# Fitting a helical minibinder to a Lysobacter GIY-YIG protein

The site on this GIY-YIG domain-containing protein from Lysobacter posed a mixed chemical problem. One helix presented nonpolar side chains among arginines and a lysine, while nearby loops offered aromatic rings, acids and exposed backbone. A binder had to cover the greasy patches without stranding the polar groups between them.

Target sequence: MPTTPYMVYFLADLRTGPYVIGVGGLRADVMREVKETTRRICAADDSYLPAFCLVWFERMPTHSGARARAAQIRRWPHRWQRRLIESVNPDWWERSQMETGFPREFWQAVPETLPPPKR

Starting 69-residue minibinder: DIRSDILLHSGLEILIIMKYYANQGILSTKEAQKLALEGLDKLQDAYDKGESVEEAYREHMEKVQRIVQ

Structure prediction before any mutation:
């Protein structure tokens, strides 16, 4: 079976959101969205650095199908988006290793809220 | 494309590590933001040029390590 190269994905820093919902034919498209979103957040708030984790993805046979699915999901209420993630990833583990097999030195679940700053 | 997998993984790792350093007070949040974005840019540039993303990651993280020593 040929590999389906297009996907719809969720990136999350916190379980409460906001989520980055993207469409990518290659992981480079996902990374470009991560970079752009991180830059935007950092420009708006110099007290916060997001660490987005890939928490959910769905592979699609066509680019147009992936775009349509993403557009549909973006219109959902936040609680529906969270429910979708939790239906396959209830513990909110970062899933890039599961999808790609690359090891991670900092395995962690996405937290509900920001941890307090340490002094 | 395995190179794009390495790009995504390495980029997400940079964000996690820089956030950890900011949360621990090892770096200020502003320093962590700067180094995170520089790292992401370096990885993307290596990817776009067909250069080793793994080496770009190692070079960036070696720089970070020298700063936090």
């Amino acid at each position: 079976m040929p590999t389906t190269p297009y996907m719809v994905y969720f990136l999350a820093d916190l379980r409460t959101g906001p989520y980055v919902i993207g469409v990518g034919g290659l992981r480079a498209d996902v990374m470009r969205e991560v970079k752009e979103t991180t830059r935007r957040i950092c420009a708006a708030d110099d007290s916060y650095l997001p660490a987005f984790c890939l928490v959910w993805f769905e592979r699609m046979p066509t680019h147009s199908g992936a775009r349509a699915r993403a557009a549909q999901i973006r219109r959902w209420p936040h609680r529906w988006q969270r429910r979708l993630i939790e239906s396959v990833n209830p513990d909110w583990w970062e899933r890039s290793q599961m999808e790609t097999g690359f090891p991670r030195e900092f395995w962690q679940a996405v937290p509900e809220t920001l941890p307090p700053p340490k002094r | 494309d395995i190179r794009s997998d390495i790009l995504l993984h390495s980029g997400l790792e940079i964000l996690i590590i820089m956030k950890y350093y900011a949360n621990q007070g090892i770096l200020s949040t502003k320093e962590a933001q700067k180094l995170a974005l520089e790292g992401l840019d370096k990885l993307q540039d290596a990817y776009d040029k067909g250069e080793s993303v793994e080496e770009a990651y190692r070079e960036h993280m070696e720089k970070v390590q020298r700063i936090v020593q």

All structures and effects on binding were computed with a model, not measured. Each variant was made from, and compared with, the best design so far, called the reference.

## Helix 2 and the target's acidic loop

T29W outperformed the starting design in silico and became the reference. On binder helix 2, Thr29 had rested against target Ser47 and Tyr48; tryptophan kept these and reached Leu49, plausibly burying more nonpolar surface. The pose also shifted, and binder Lys30 gained a salt bridge to target Asp46.

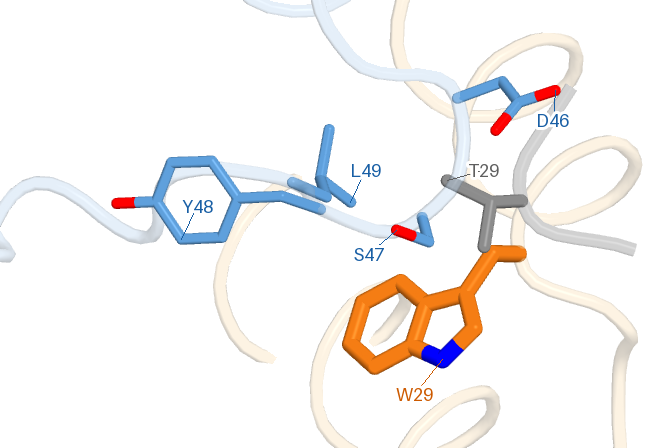
T29W, with the old side chain gray, the new one orange, and target Asp46, Ser47, Tyr48 and Leu49 blue. Throughout, dashed lines are the polar contacts of just the one model drawn; the text follows the consensus of the predictions, so the two can differ.

## Along both binder helices

I6D performed on a par with the reference and was not kept. In the reference pose, Ile6 on binder helix 1 had no lasting target contact, and aspartate found none either. The binder shifted, with contacts gained and lost elsewhere perhaps cancelling.

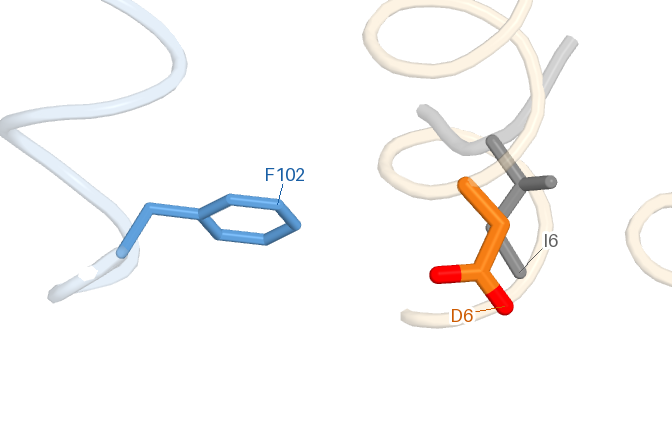
I6D beside target Phe102.

E13L underperformed in silico, so binder Glu13 stayed. Neither side chain held on to the target from this helix 1 position, and binder Lys19 actually gained a hydrogen bond to target Tyr48. The contacts did not explain the loss.

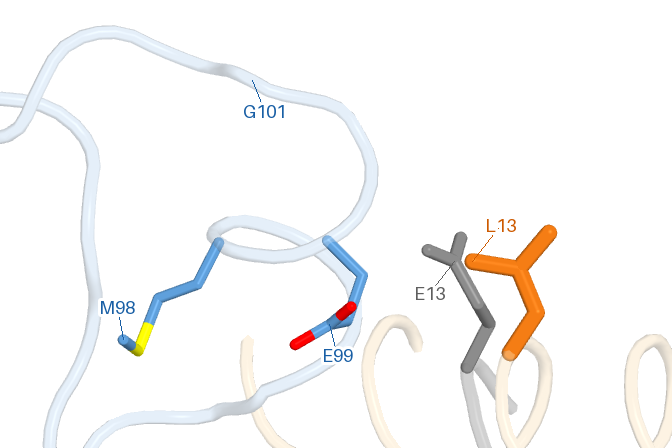
E13L with target Met98, Glu99 and Gly101.

Q33Y underperformed by a wide margin and was dropped. Gln33, on binder helix 2, had lain against target Cys42 and Asp46 and hydrogen-bonded to the backbone of Asp45 and Tyr48. Tyrosine retained only Cys42 and the pose moved, suggesting that the ring was too bulky for this corner.

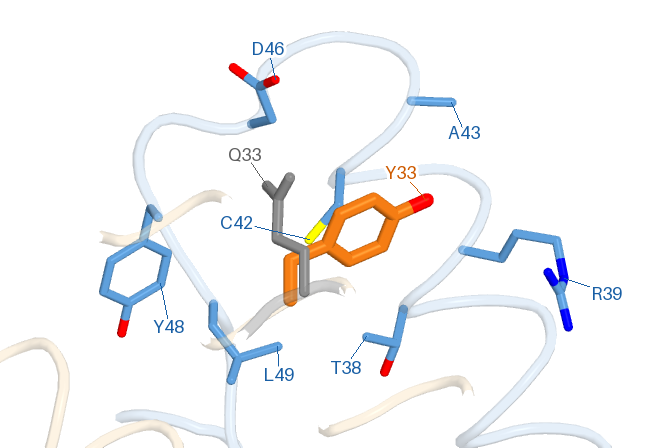
Q33Y among target Cys42, Asp46, Tyr48 and Leu49.

## The middle of helix 1

With I16H, the design outperformed the reference in silico and replaced it, now carrying T29W+I16H. Binder Ile16 had only grazed target Ala51 and Cys53. Histidine settled against target Ala51 and Trp107 and hydrogen-bonded to the Phe52 backbone, so a flat ring seemed a better fit than a branched chain. Farther along, binder Ser4 traded packing for backbone hydrogen bonds with target Arg27 and Ala28.

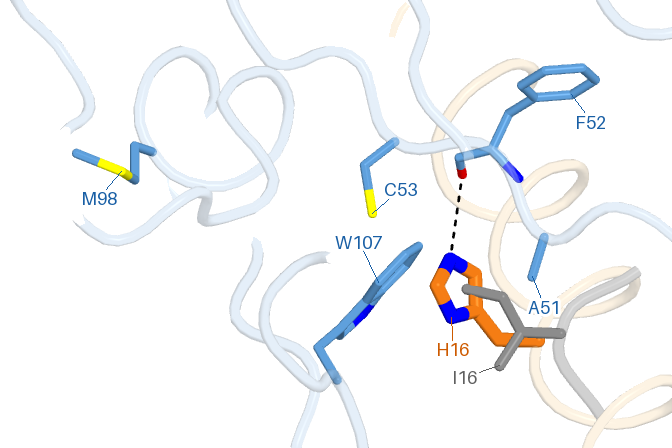
I16H with target Ala51, Phe52, Cys53 and Trp107.

H16Y roughly matched the new reference, and histidine was retained. Tyrosine gave up target Ala51, Phe52 and Trp107 to lean on Gln108, while binder Leu15 picked up target Ala51. Apparently another neutral ring could serve without histidine's backbone hydrogen bond.

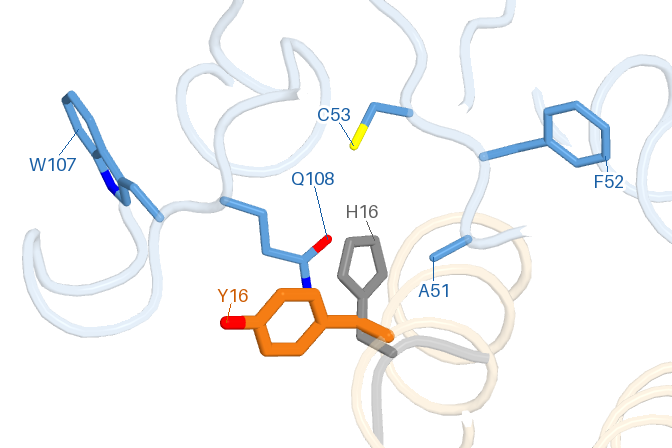
H16Y near target Ala51, Trp107 and Gln108.

H16R underperformed severely in silico and was discarded. Arginine exchanged histidine's contacts for target Gln108 and a salt bridge to Glu94, while binder Leu12 lost target Phe52 and Trp107. The new ion pair probably could not repay the cost of fitting a long, charged chain into this aromatic neighbourhood.

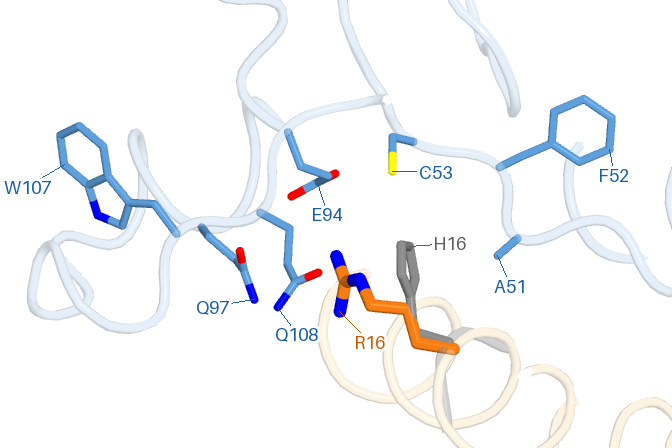
H16R with target Phe52, Glu94, Trp107 and Gln108.

L12Q came out about even, leaving the reference unchanged. Binder Leu12 had nestled among target Val34, Phe52, Glu94 and Trp107. Glutamine instead touched target Cys53 and Glu94 and hydrogen-bonded to Glu94, Ser96 and the Leu54 backbone. These polar partners may have compensated for the lost hydrophobic packing.

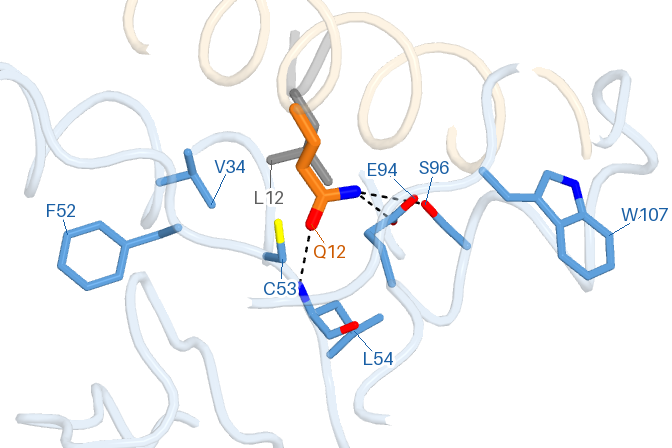
L12Q surrounded by target Val34, Phe52, Leu54, Glu94 and Ser96.

## The binder's N-terminal end

I2N greatly underperformed in silico, and binder Ile2 was kept. Neither residue engaged the target consistently, so direct contacts offered no explanation. Binder Ser4 did lose its hydrogen bonds to the target backbone at Arg27 and Ala28, hinting at an indirect effect on how this helix end sat.

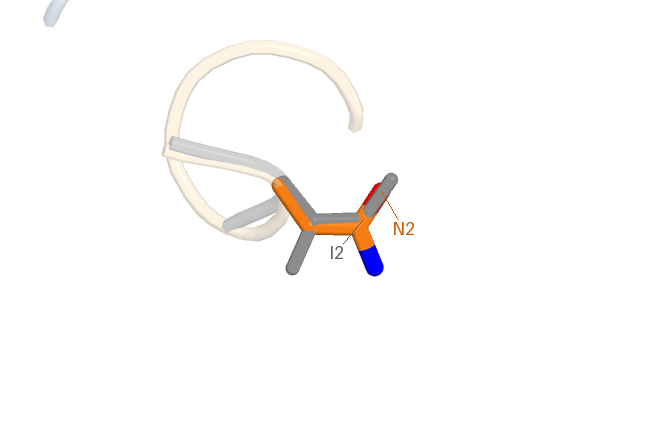
I2N, with the old binder overlaid on the new pose and no target residue near enough to draw.

D5N underperformed and was set aside. Binder Asp5 had only brushed target Arg27 and Thr100; asparagine made no persistent contact, and binder Ser4 again lost its bonds to the target backbone. Since the two side chains are similar in shape, the negative charge may have mattered, either near target Arg27 or in stabilizing the start of the binder helix.

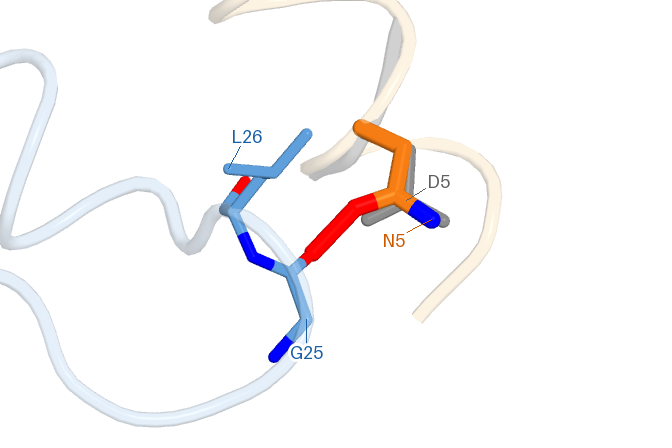
D5N near target Gly25 and Leu26, with the old binder overlaid on the new pose.

## Across the two-helix binding face

W29V made little difference in silico, so tryptophan remained. Valine kept target Ser47 and Tyr48 but not Leu49, which binder Lys19 took up while releasing target Asp13 and Tyr48. Valine is about the size of the original threonine, so nonpolar character may have counted for more here than bulk.

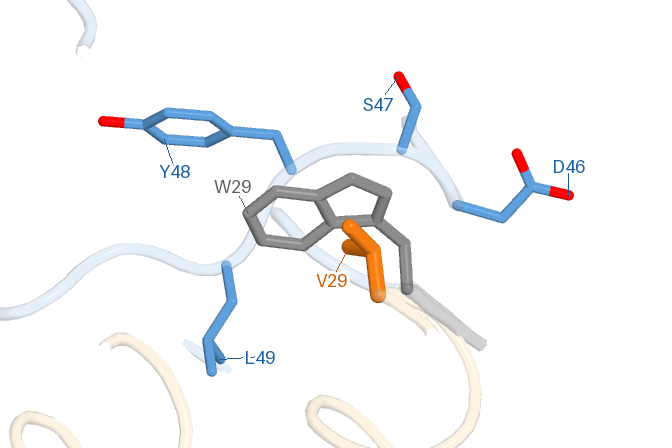
W29V against target Ser47, Tyr48 and Leu49.

The H9Y variant underperformed and was not carried forward. His9, on binder helix 1, had hydrogen-bonded to target Ser96, Thr100 and Arg104 and lain against Gln97. Tyrosine merely rested on target Phe102. The compact imidazole, able to donate and accept hydrogen bonds, likely fitted a polar network that the longer phenol could not.

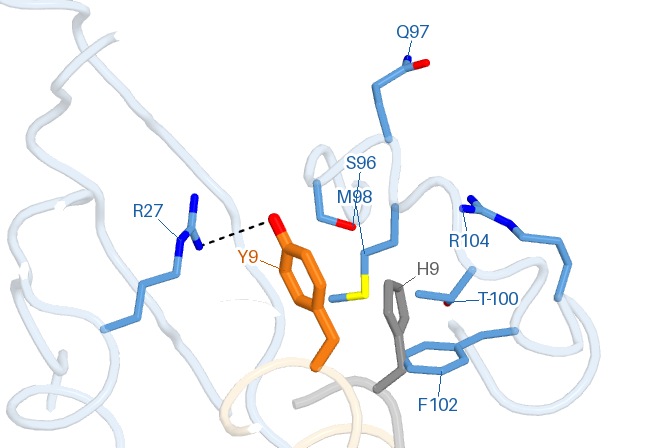
H9Y with target Ser96, Gln97, Thr100, Phe102 and Arg104.

Q44G ran level with the reference and was not adopted. Gln44, on binder helix 2, had leaned on target Lys35, and glycine lost that contact. It was apparently dispensable, or offset by new packing from binder His9 and Glu13 onto target Met98 and Phe102.

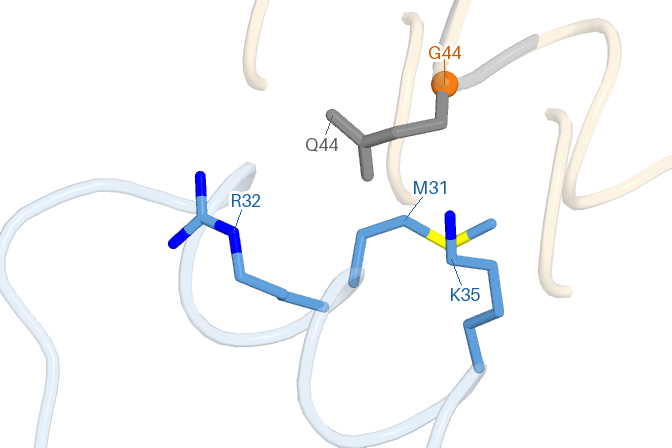
Q44G facing target Met31, Arg32 and Lys35.

Q33Y, now made on the His16-containing reference, again underperformed heavily in silico and was rejected. Tyrosine kept target Cys42 but lost Asp46 and the backbone bonds to Asp45 and Tyr48. The same result in both backgrounds pointed to a local misfit.

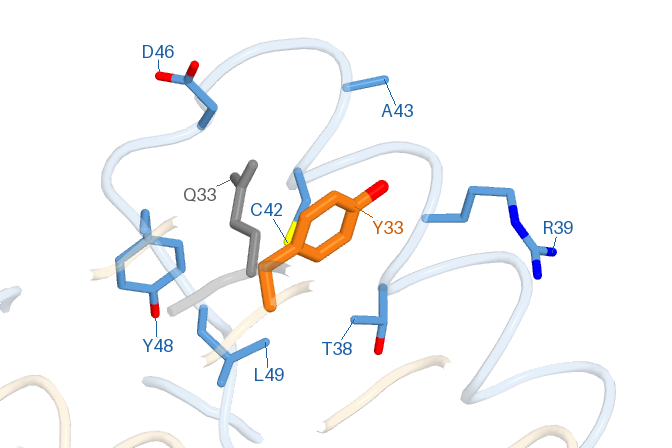
Q33Y with target Thr38, Arg39, Cys42, Asp46 and Tyr48.

For Q44D, the computed result was essentially unchanged, and glutamine stayed. Aspartate turned the packing contact with target Lys35 into a salt bridge. Surface ion pairs often gain little over hydration, which could explain why this position tolerated an amide, an acid or no side chain.

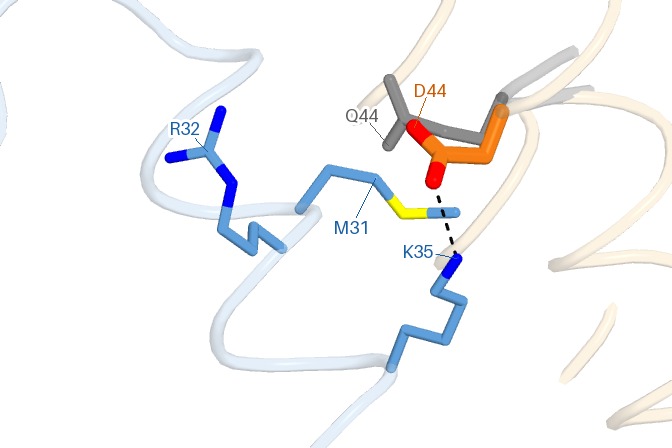
Q44D beside target Met31, Arg32 and Lys35.

D5Y underperformed in silico and was left out. Tyrosine lay against target Arg27, which aspartate had only skimmed, but binder Ser4 lost its bond to the target Ala28 backbone. As with asparagine, removing the charge and disturbing that neighbour seemed the likeliest costs.

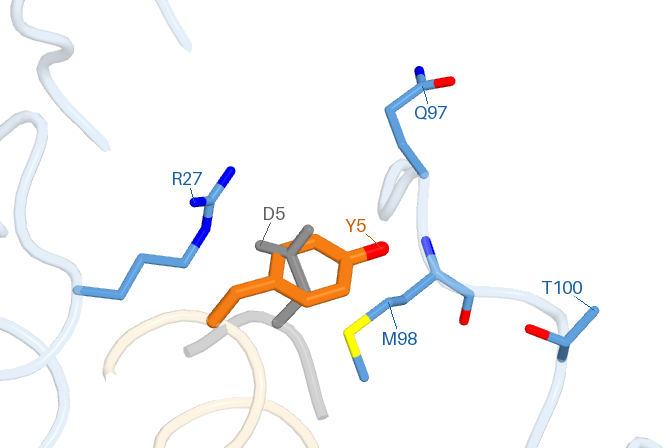
D5Y near target Arg27, Gln97, Met98 and Thr100.

L12P underperformed, so binder Leu12 remained. Proline abandoned leucine's partners, including target Phe52 and Trp107, and touched only Met31. Unlike glutamine, it offered no compensating hydrogen bonds, and it may also have distorted helix 1.

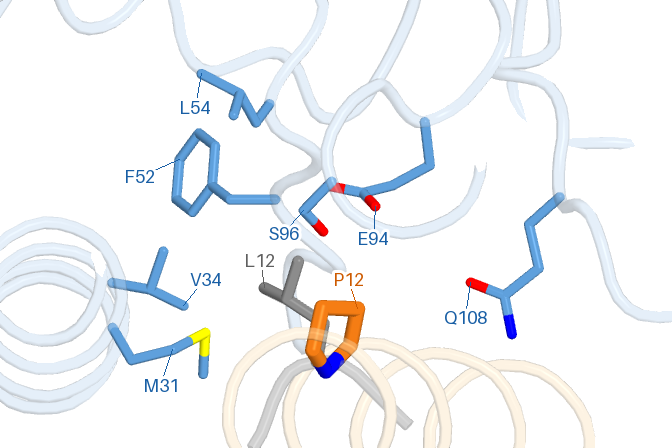
L12P among target Met31, Val34, Phe52 and Glu94.

Q33V held about even in silico and did not displace the reference. Valine lacked glutamine's hydrogen bonds to the target backbone but kept target Cys42 and Asp46 and added Leu49. Those bonds therefore appeared replaceable by snug packing, supporting size as tyrosine's problem.

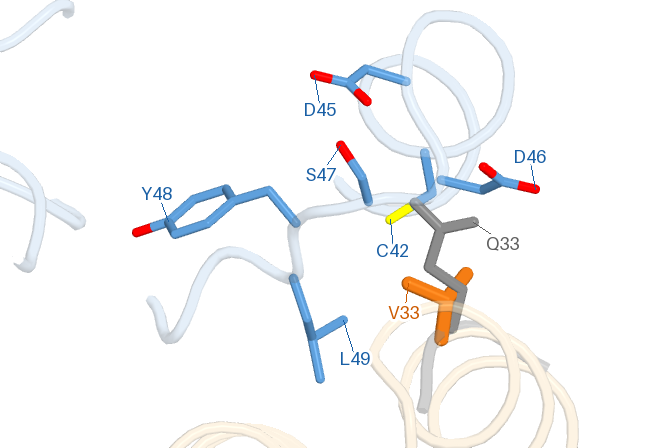
Q33V with target Cys42, Asp45, Asp46, Tyr48 and Leu49.

## The interface as a whole

The best design was T29W+I16H, which far outperformed the start in silico and had a confidently predicted interface.

Its sequence: DIRSDILLHSGLEILHIMKYYANQGILSWKEAQKLALEGLDKLQDAYDKGESVEEAYREHMEKVQRIVQ

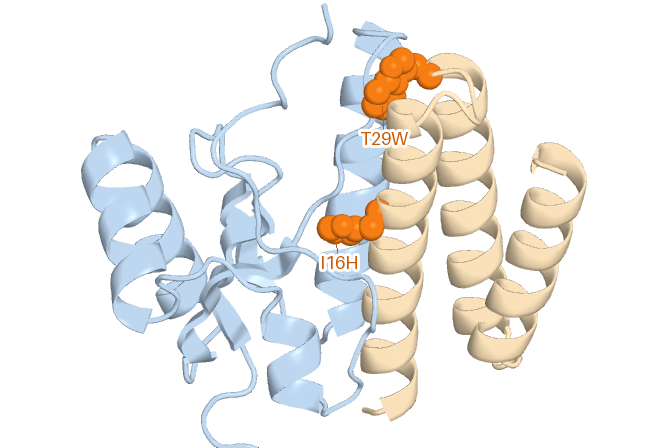
The final complex, with the target pale blue, the binder pale orange and the side chains that differ from the start as orange spheres.

In the model, binder Leu7, Leu8, Leu37, Leu40 and Leu43 covered the target helix from Arg27 to Arg39. Binder Asp41 paired with target Lys35 and Arg39, and binder Lys19 and Lys30 with target Asp13 and Asp46, respectively. None of these binder positions was varied.

On binder helix 1, the predictions favor histidine at 9 for the polar network, a neutral ring at 16, and either leucine's packing or glutamine's hydrogen bonds at 12. They also favor keeping Ile2 and Asp5, despite their scant contacts, and Glu13, which paired with target Arg104 in the final complex. On helix 2, they favor a nonpolar residue at 29 and a modestly sized one, glutamine or valine, at 33. Binder positions 6 and 44 appeared permissive.

The predictions weigh most heavily against asparagine at binder position 2, arginine at 16 and tyrosine at 33. They also disfavor asparagine or tyrosine at 5, tyrosine at 9, proline at 12 and leucine at 13.